Designing an antibody against the CPB1 domain of mosquito PLK4

The surface covered by this antibody lay on the cryptic polo box 1 (CPB1) domain of the kinase PLK4 from Aedes aegypti. It combined a helix, neighbouring strands and nearby loops, with lysines and arginines scattered among hydrophobic side chains.

Target sequence: KKRLDIPPLNTARLLPNRHKTKNAILSIRSSGEVVLEFIKFKTRYKENRVVDVCRISSDGLRFVLYHPDGGKGVPIEEEPPDLPPGGADSIFSYENLPEKHWKKYQYAARFVQMVKAK

Starting antibody variable domains: VH: QVQLQQSGPRLVRPSQTLSLTCAISGDSISDNNVILSWIRQSPSRGLEWLGRTYYSSRWNDDYAVSVKSRITVNPDTSRNQFTLQLNSVTPEDTALYYCARNSDDDPLGIGILGYWGQGTLVTVSS VL: QSALTQPASVSGSPGQSITISCTGTSSDIGYFNVVSWYQQHPDKAPKVLLYEVDDRPSGVSSRFSGSKSGNTASLTISGLQAEDQADYHCSSLTKSMLVVFGGGTKLTVL

Numbering is sequential along each chain, and residues without a heavy-chain or light-chain label belong to the target. At the start, the heavy chain reached H19, K20 and K22 and laid its third loop against the helix, while the light chain met mainly the helix, including K103, R110 and Q113. The structures and binding effects described here, however plausible, were all computed and never measured.

Round 1 changed heavy-chain P to W at position 107, and light-chain N to S at 33 and K to S at 95. The variant was predicted to bind far worse than the starting design, which remained the incumbent. The proline had rested on Y107, the asparagine had hydrogen-bonded to D5, and the lysine's backbone to Q113. The mutant could not be placed reliably, so crowding by tryptophan was only a guess.

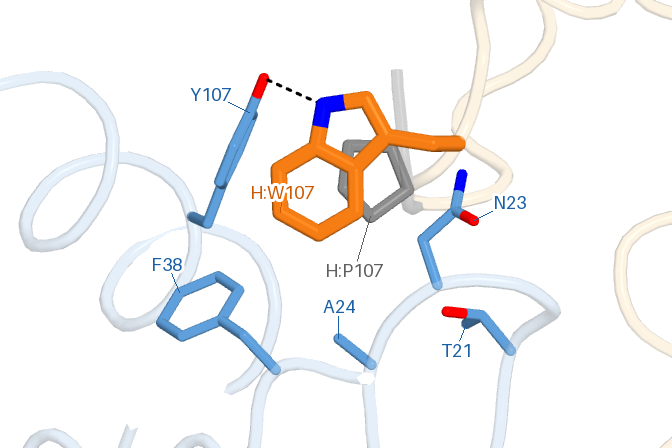
Heavy-chain P to W at position 107, with the old side chain gray, the new one orange, and target T21, F38, Y107 and their neighbours blue. These views use one predicted model apiece and draw its polar contacts as dashes; the discussion ignores those that don't recur across predictions.

Round 2 combined heavy-chain N to E at position 32, S to Y at 56 and P to I at 107 with light-chain K to F at 95. Expected affinity stayed about the same. In a shifted pose, the tyrosine hydrogen-bonded to N17, R18 and H19, and the isoleucine met T21. Heavy-chain E32 sat clear of the target and heavy-chain D106 lost its salt bridge to R110, perhaps cancelling those gains.

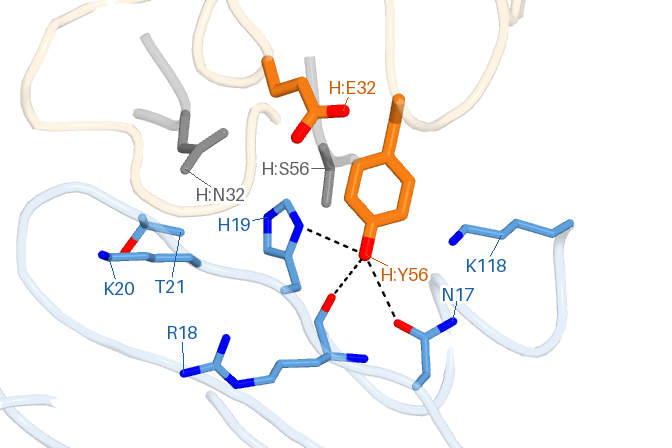
Heavy-chain S to Y at position 56 and N to E at 32, with target N17 to T21 and K118.

Round 3 changed heavy-chain N to E at position 32, S to N at 56 and P to I at 107. The modelled interface was far better, and this design became the incumbent. The isoleucine extended proline's contact with Y107 to N23, A24 and F38, and its backbone hydrogen-bonded to T21. Where serine had bonded to H19, asparagine bonded to N17, K118 and the R18 backbone. Since round 2 shared the mutations at 32 and 107, the gain apparently depended on asparagine at 56, on keeping light-chain K95, or on both.

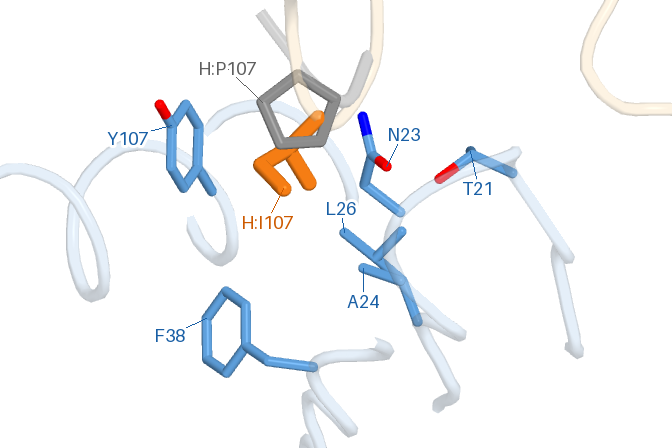
Heavy-chain P to I at position 107, with target T21, N23, A24, L26, F38 and Y107.

Round 4 tried heavy-chain E to S at position 32, N to G at 33 and N to F at 56, with light-chain D to E at 55. Together they left predicted binding much as it was and were not kept. Phenylalanine exchanged asparagine's hydrogen bonds for packing that reached F111, M114 and V115, while glycine gave up the hold on K22. Added burial may have balanced the lost polar contacts.

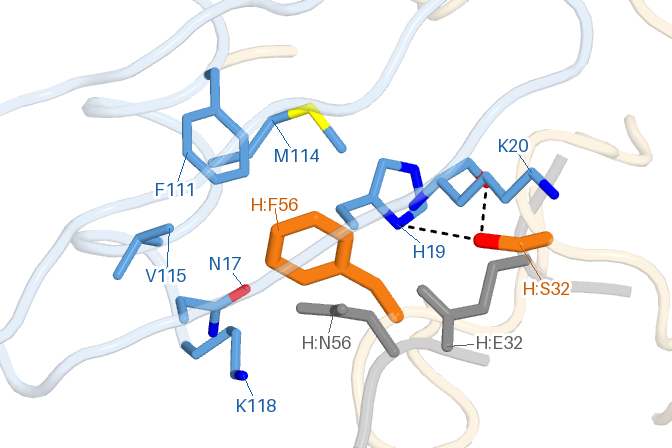
Heavy-chain N to F at position 56 and E to S at 32, with target H19, K20, F111, M114 and V115.

Round 5 made heavy-chain E to A at position 32 and N to W at 60, with light-chain Y to R at 31 and V to D at 34. The prediction placed it level with the incumbent, which stayed. Arginine traded tyrosine's packing on P7 for a salt bridge to D5. The aspartate only grazed R110, where valine had packed: a nearby opposite charge did not guarantee a salt bridge.

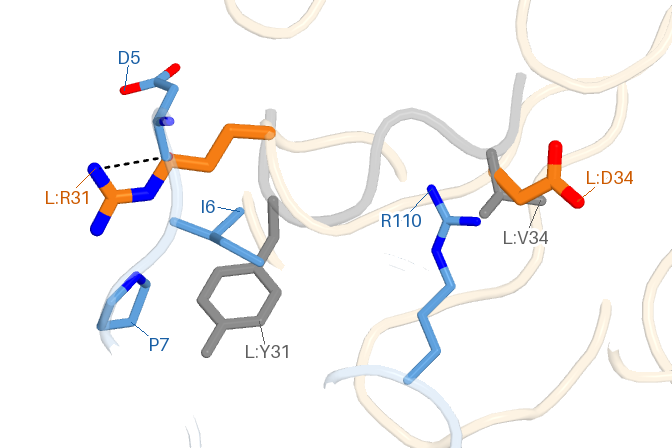
Light-chain Y to R at position 31 and V to D at 34, with target D5, I6, P7 and R110.

Round 6 joined heavy-chain N to H at position 60 with light-chain N to D at 33 and S to N at 96. In the model, it behaved as a weaker binder. Histidine preserved the packing on K118, but the aspartate put a negative charge beside D5, and heavy-chain E32 swapped its hydrogen bonds for a salt bridge to K20. Either change could have contributed.

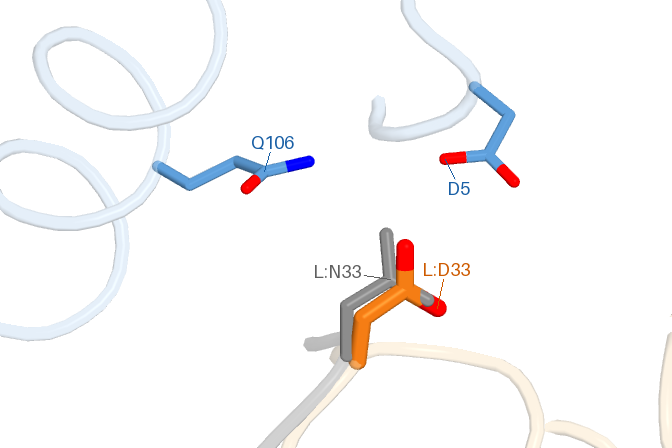
Light-chain N to D at position 33, with target D5 and Q106.

Round 7 changed heavy-chain D to N at position 105 and I to V at 112, with light-chain N to D at 33. This variant was predicted to bind worse. Neither new heavy-chain residue held the target. The pose moved, bringing the aspartate's backbone to R110 but costing hydrogen bonds from the first heavy-chain loop to H19, K20 and K22.

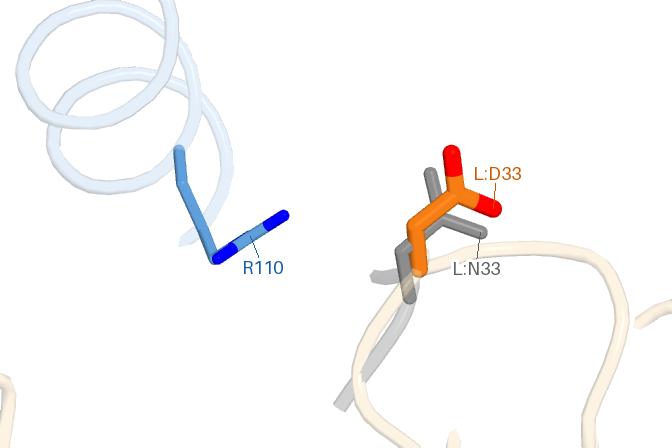
Light-chain N to D at position 33 beside target R110, with the old binder laid onto the new pose.

Round 8 paired heavy-chain I to V at position 112 with light-chain D to E at 55. The pair was expected to lose affinity. Glutamate kept the salt bridge to K103 and added packing, while position 112 made no lasting contact before or after. These local contacts did not explain the loss.

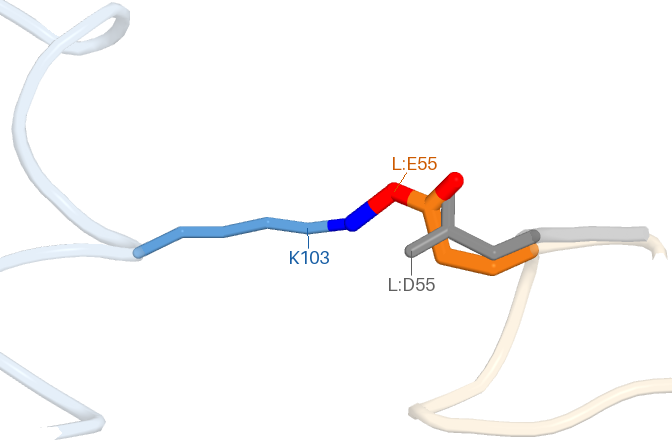
Light-chain D to E at position 55, with target K103.

Round 9 tried heavy-chain D to L at position 105 with light-chain E to W at 52, K to S at 95 and M to I at 97. The computed interface was worse than the incumbent's. Tryptophan spread across K103, Q106, Y107 and R110 but removed glutamate's salt bridge to R110. Positions 95 and 97 kept their contacts, suggesting that bulk was a poor substitute for that charge pair.

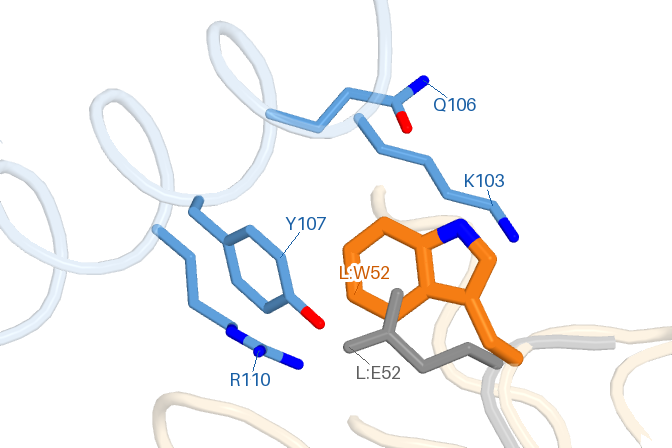
Light-chain E to W at position 52, with target K103, Q106, Y107 and R110.

Round 10 combined heavy-chain D to W at position 106 with light-chain Y to E at 31, V to E at 34 and M to V at 97. These mutations greatly weakened predicted binding. The aspartate's salt bridge to R110 vanished, and tryptophan lay instead against H19, T21, L26 and M114. Light-chain position 31 also lost its packing on P7, so the blame could not be assigned to one mutation.

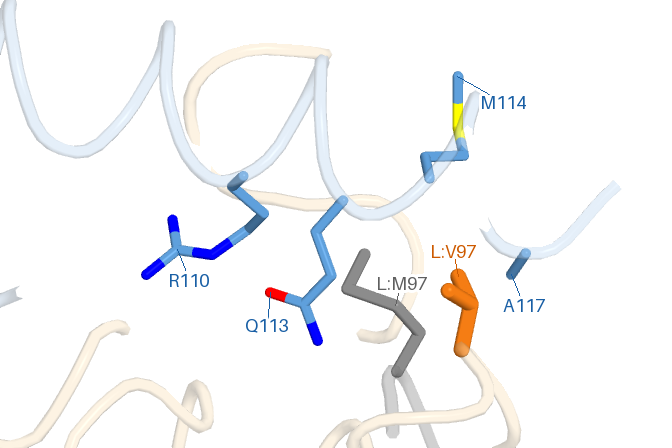
Light-chain M to V at position 97, with target R110, Q113, M114 and A117.

Round 11 changed heavy-chain S to Y at position 57, N to H at 60 and D to N at 105, with light-chain V to A at 34. The prediction put it above the incumbent, and all four were carried forward. Serine had merely brushed N17, whereas tyrosine hydrogen-bonded to R18 and lay against R18 and K20. Aromatic rings suit the long stems of basic side chains, and the other three positions loosened their contacts, making tyrosine the likeliest contributor, though it was never tested alone.

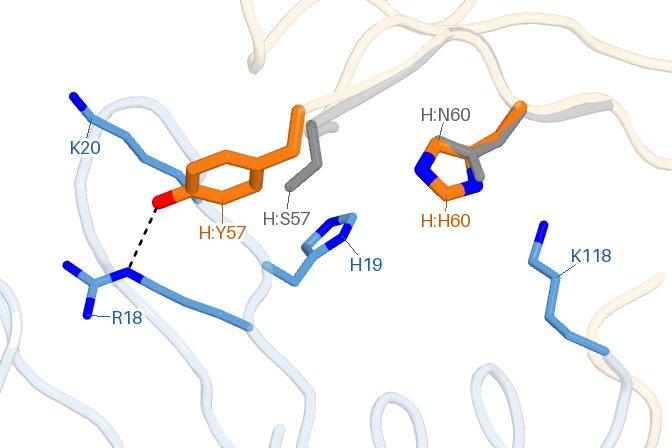
Heavy-chain S to Y at position 57 and N to H at 60, with target R18, H19, K20 and K118 and the old binder laid onto the new pose.

Round 12 paired heavy-chain I to F at position 110 with light-chain N to D at 33. It was modelled as an improved binder and became the incumbent. Phenylalanine settled on M114, which isoleucine had scarcely reached, a common pairing of ring and methionine. The aspartate gave up a hydrogen bond to D5 and sat near its like charge, but gained bonds and packing with Q106. The new contacts presumably outweighed that repulsion.

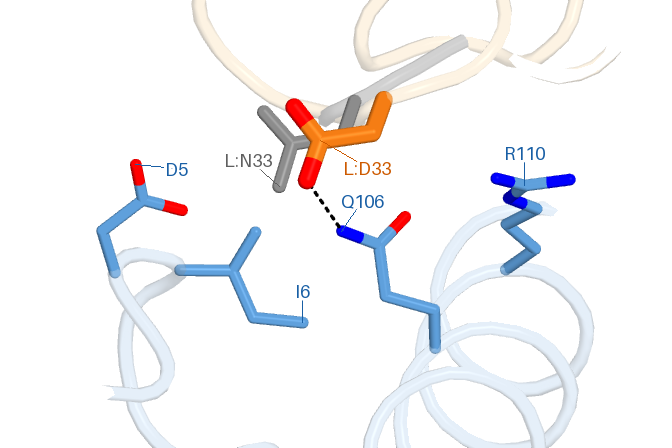
Light-chain N to D at position 33, with target D5, I6, Q106 and R110.

Round 13 made heavy-chain Y to E at position 57 and F to N at 110, with light-chain D to I at 33 and E to Y at 52. The variant was predicted to bind far worse. The replaced residues had held R18, M114, Q106 and R110, so several anchors were probably lost together. No trustworthy pose emerged to confirm this.

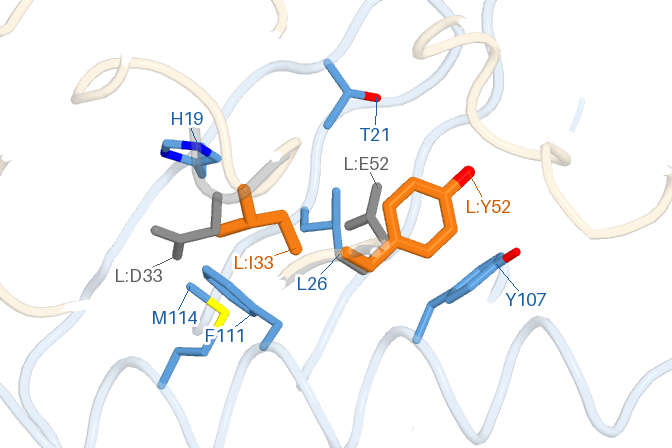
Light-chain D to I at position 33 and E to Y at 52, with target H19, Y107, F111 and M114 and the old binder laid onto the new pose.

Round 14 tried heavy-chain E to S at position 32 and N to Y at 56, with light-chain D to E at 55. Expected affinity fell sharply. The new tyrosine reached N17 and M114 but lacked asparagine's hydrogen bonds to H19 and the K20 backbone, and neighbouring heavy-chain Y57 lost its packing on R18. The K103 salt bridge survived, pointing tentatively to disruption along the target strand.

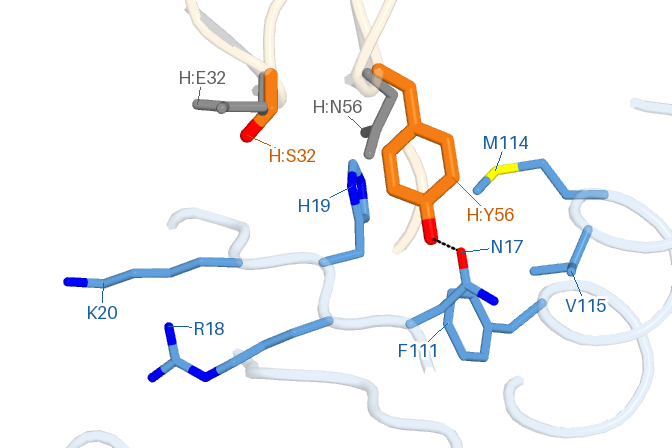
Heavy-chain N to Y at position 56 and E to S at 32, with target N17 to K20 and M114 and the old binder laid onto the new pose.

Round 15 changed heavy-chain Y to K at position 57 and light-chain D to N at 33. The computed interface was about equal to the incumbent's, which was retained. Lysine still leaned on R18 but dropped tyrosine's other contacts, while asparagine restored the hydrogen bond to D5. Either both mutations were tolerated or their effects offset each other.

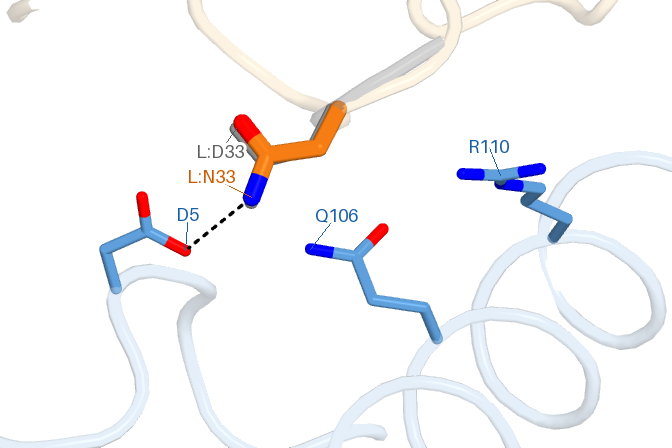
Light-chain D to N at position 33, with target D5, Q106 and R110.

Round 16 combined heavy-chain N to Y at position 56 and Y to S at 57 with light-chain D to N at 33 and D to E at 55. The set weakened predicted binding. Serine let go of R18 and K20, tyrosine at 56 again lacked the bonds to H19 and K20, and light-chain N33 made only glancing contact. A looser grip on the strand was a plausible cause.

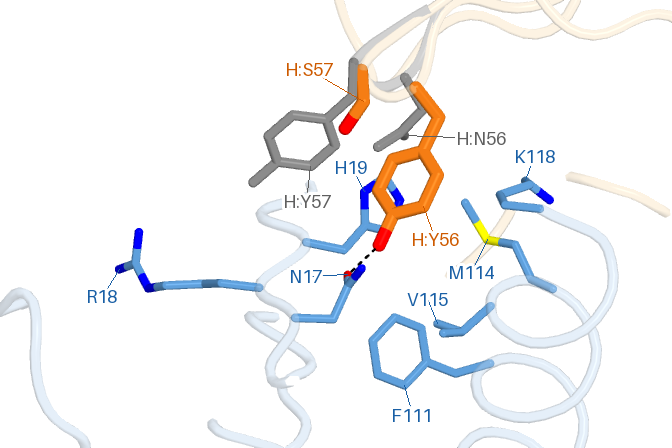
Heavy-chain N to Y at position 56 and Y to S at 57, with target N17, R18, H19, M114 and K118 and the old binder laid onto the new pose.

Round 17 made heavy-chain E to W at position 32, with light-chain D to Q at 55 and M to D at 97. The prediction placed it below the incumbent. Neutral glutamine could not form the salt bridge to K103. The aspartate stayed on M114 but lost methionine's packing on R110 and Q113, and R110 switched partners from light-chain E52 to heavy-chain D106. Tryptophan's added contact with T21 apparently did not compensate.

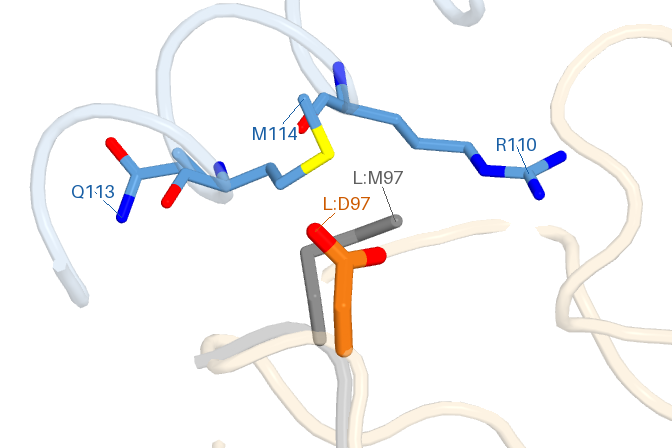
Light-chain M to D at position 97, with target R110, Q113 and M114.

The best design overall came from round 12 and was predicted, with a confidently modelled interface, to bind far better than the start. It carried heavy-chain E32, N56, Y57, H60, N105, I107 and F110, and light-chain D33 and A34.

Final sequence: VH: QVQLQQSGPRLVRPSQTLSLTCAISGDSISDENVILSWIRQSPSRGLEWLGRTYYNYRWHDDYAVSVKSRITVNPDTSRNQFTLQLNSVTPEDTALYYCARNSDNDILGFGILGYWGQGTLVTVSS VL: QSALTQPASVSGSPGQSITISCTGTSSDIGYFDAVSWYQQHPDKAPKVLLYEVDDRPSGVSSRFSGSKSGNTASLTISGLQAEDQADYHCSSLTKSMLVVFGGGTKLTVL

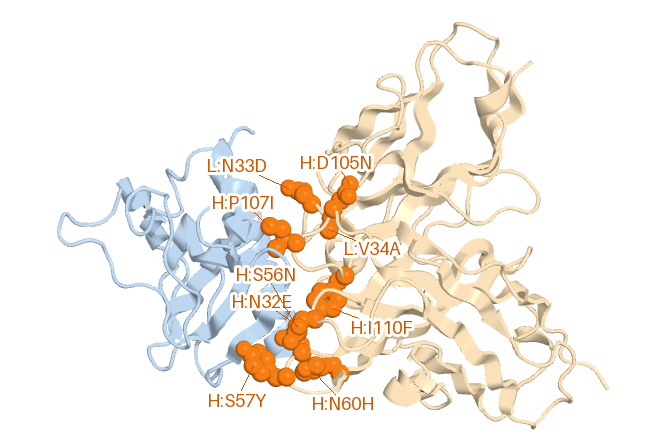
The whole final complex, with the target pale blue, the binder pale orange and side chains that differ from the start as orange spheres.

Across the rounds, the predictions favored a hydrophobic third heavy-chain loop, with heavy-chain I107 on F38 and Y107, heavy-chain L108 on L26 and R110, and heavy-chain F110 on M114. Along the strand from R18 to K20, they favored a compact hydrogen-bonding asparagine at heavy-chain 56 and a side chain long enough to lie on R18 at heavy-chain 57. On the helix, they favored acidic light-chain E52 and light-chain D55 opposite R110 and K103, with aromatic residues at light-chain 31 and 32 and methionine at light-chain 97 packed around Q113. Light-chain 33 accepted asparagine or aspartate, depending on context.

The predictions argued against removing those two acids, putting a charge at light-chain 97, or placing tryptophan at heavy-chain 106 or 107. Aromatic residues at heavy-chain 56 and glutamate at light-chain 55 never appeared in an improved design. Because mutations always came in groups, each of these preferences remained an inference from combinations.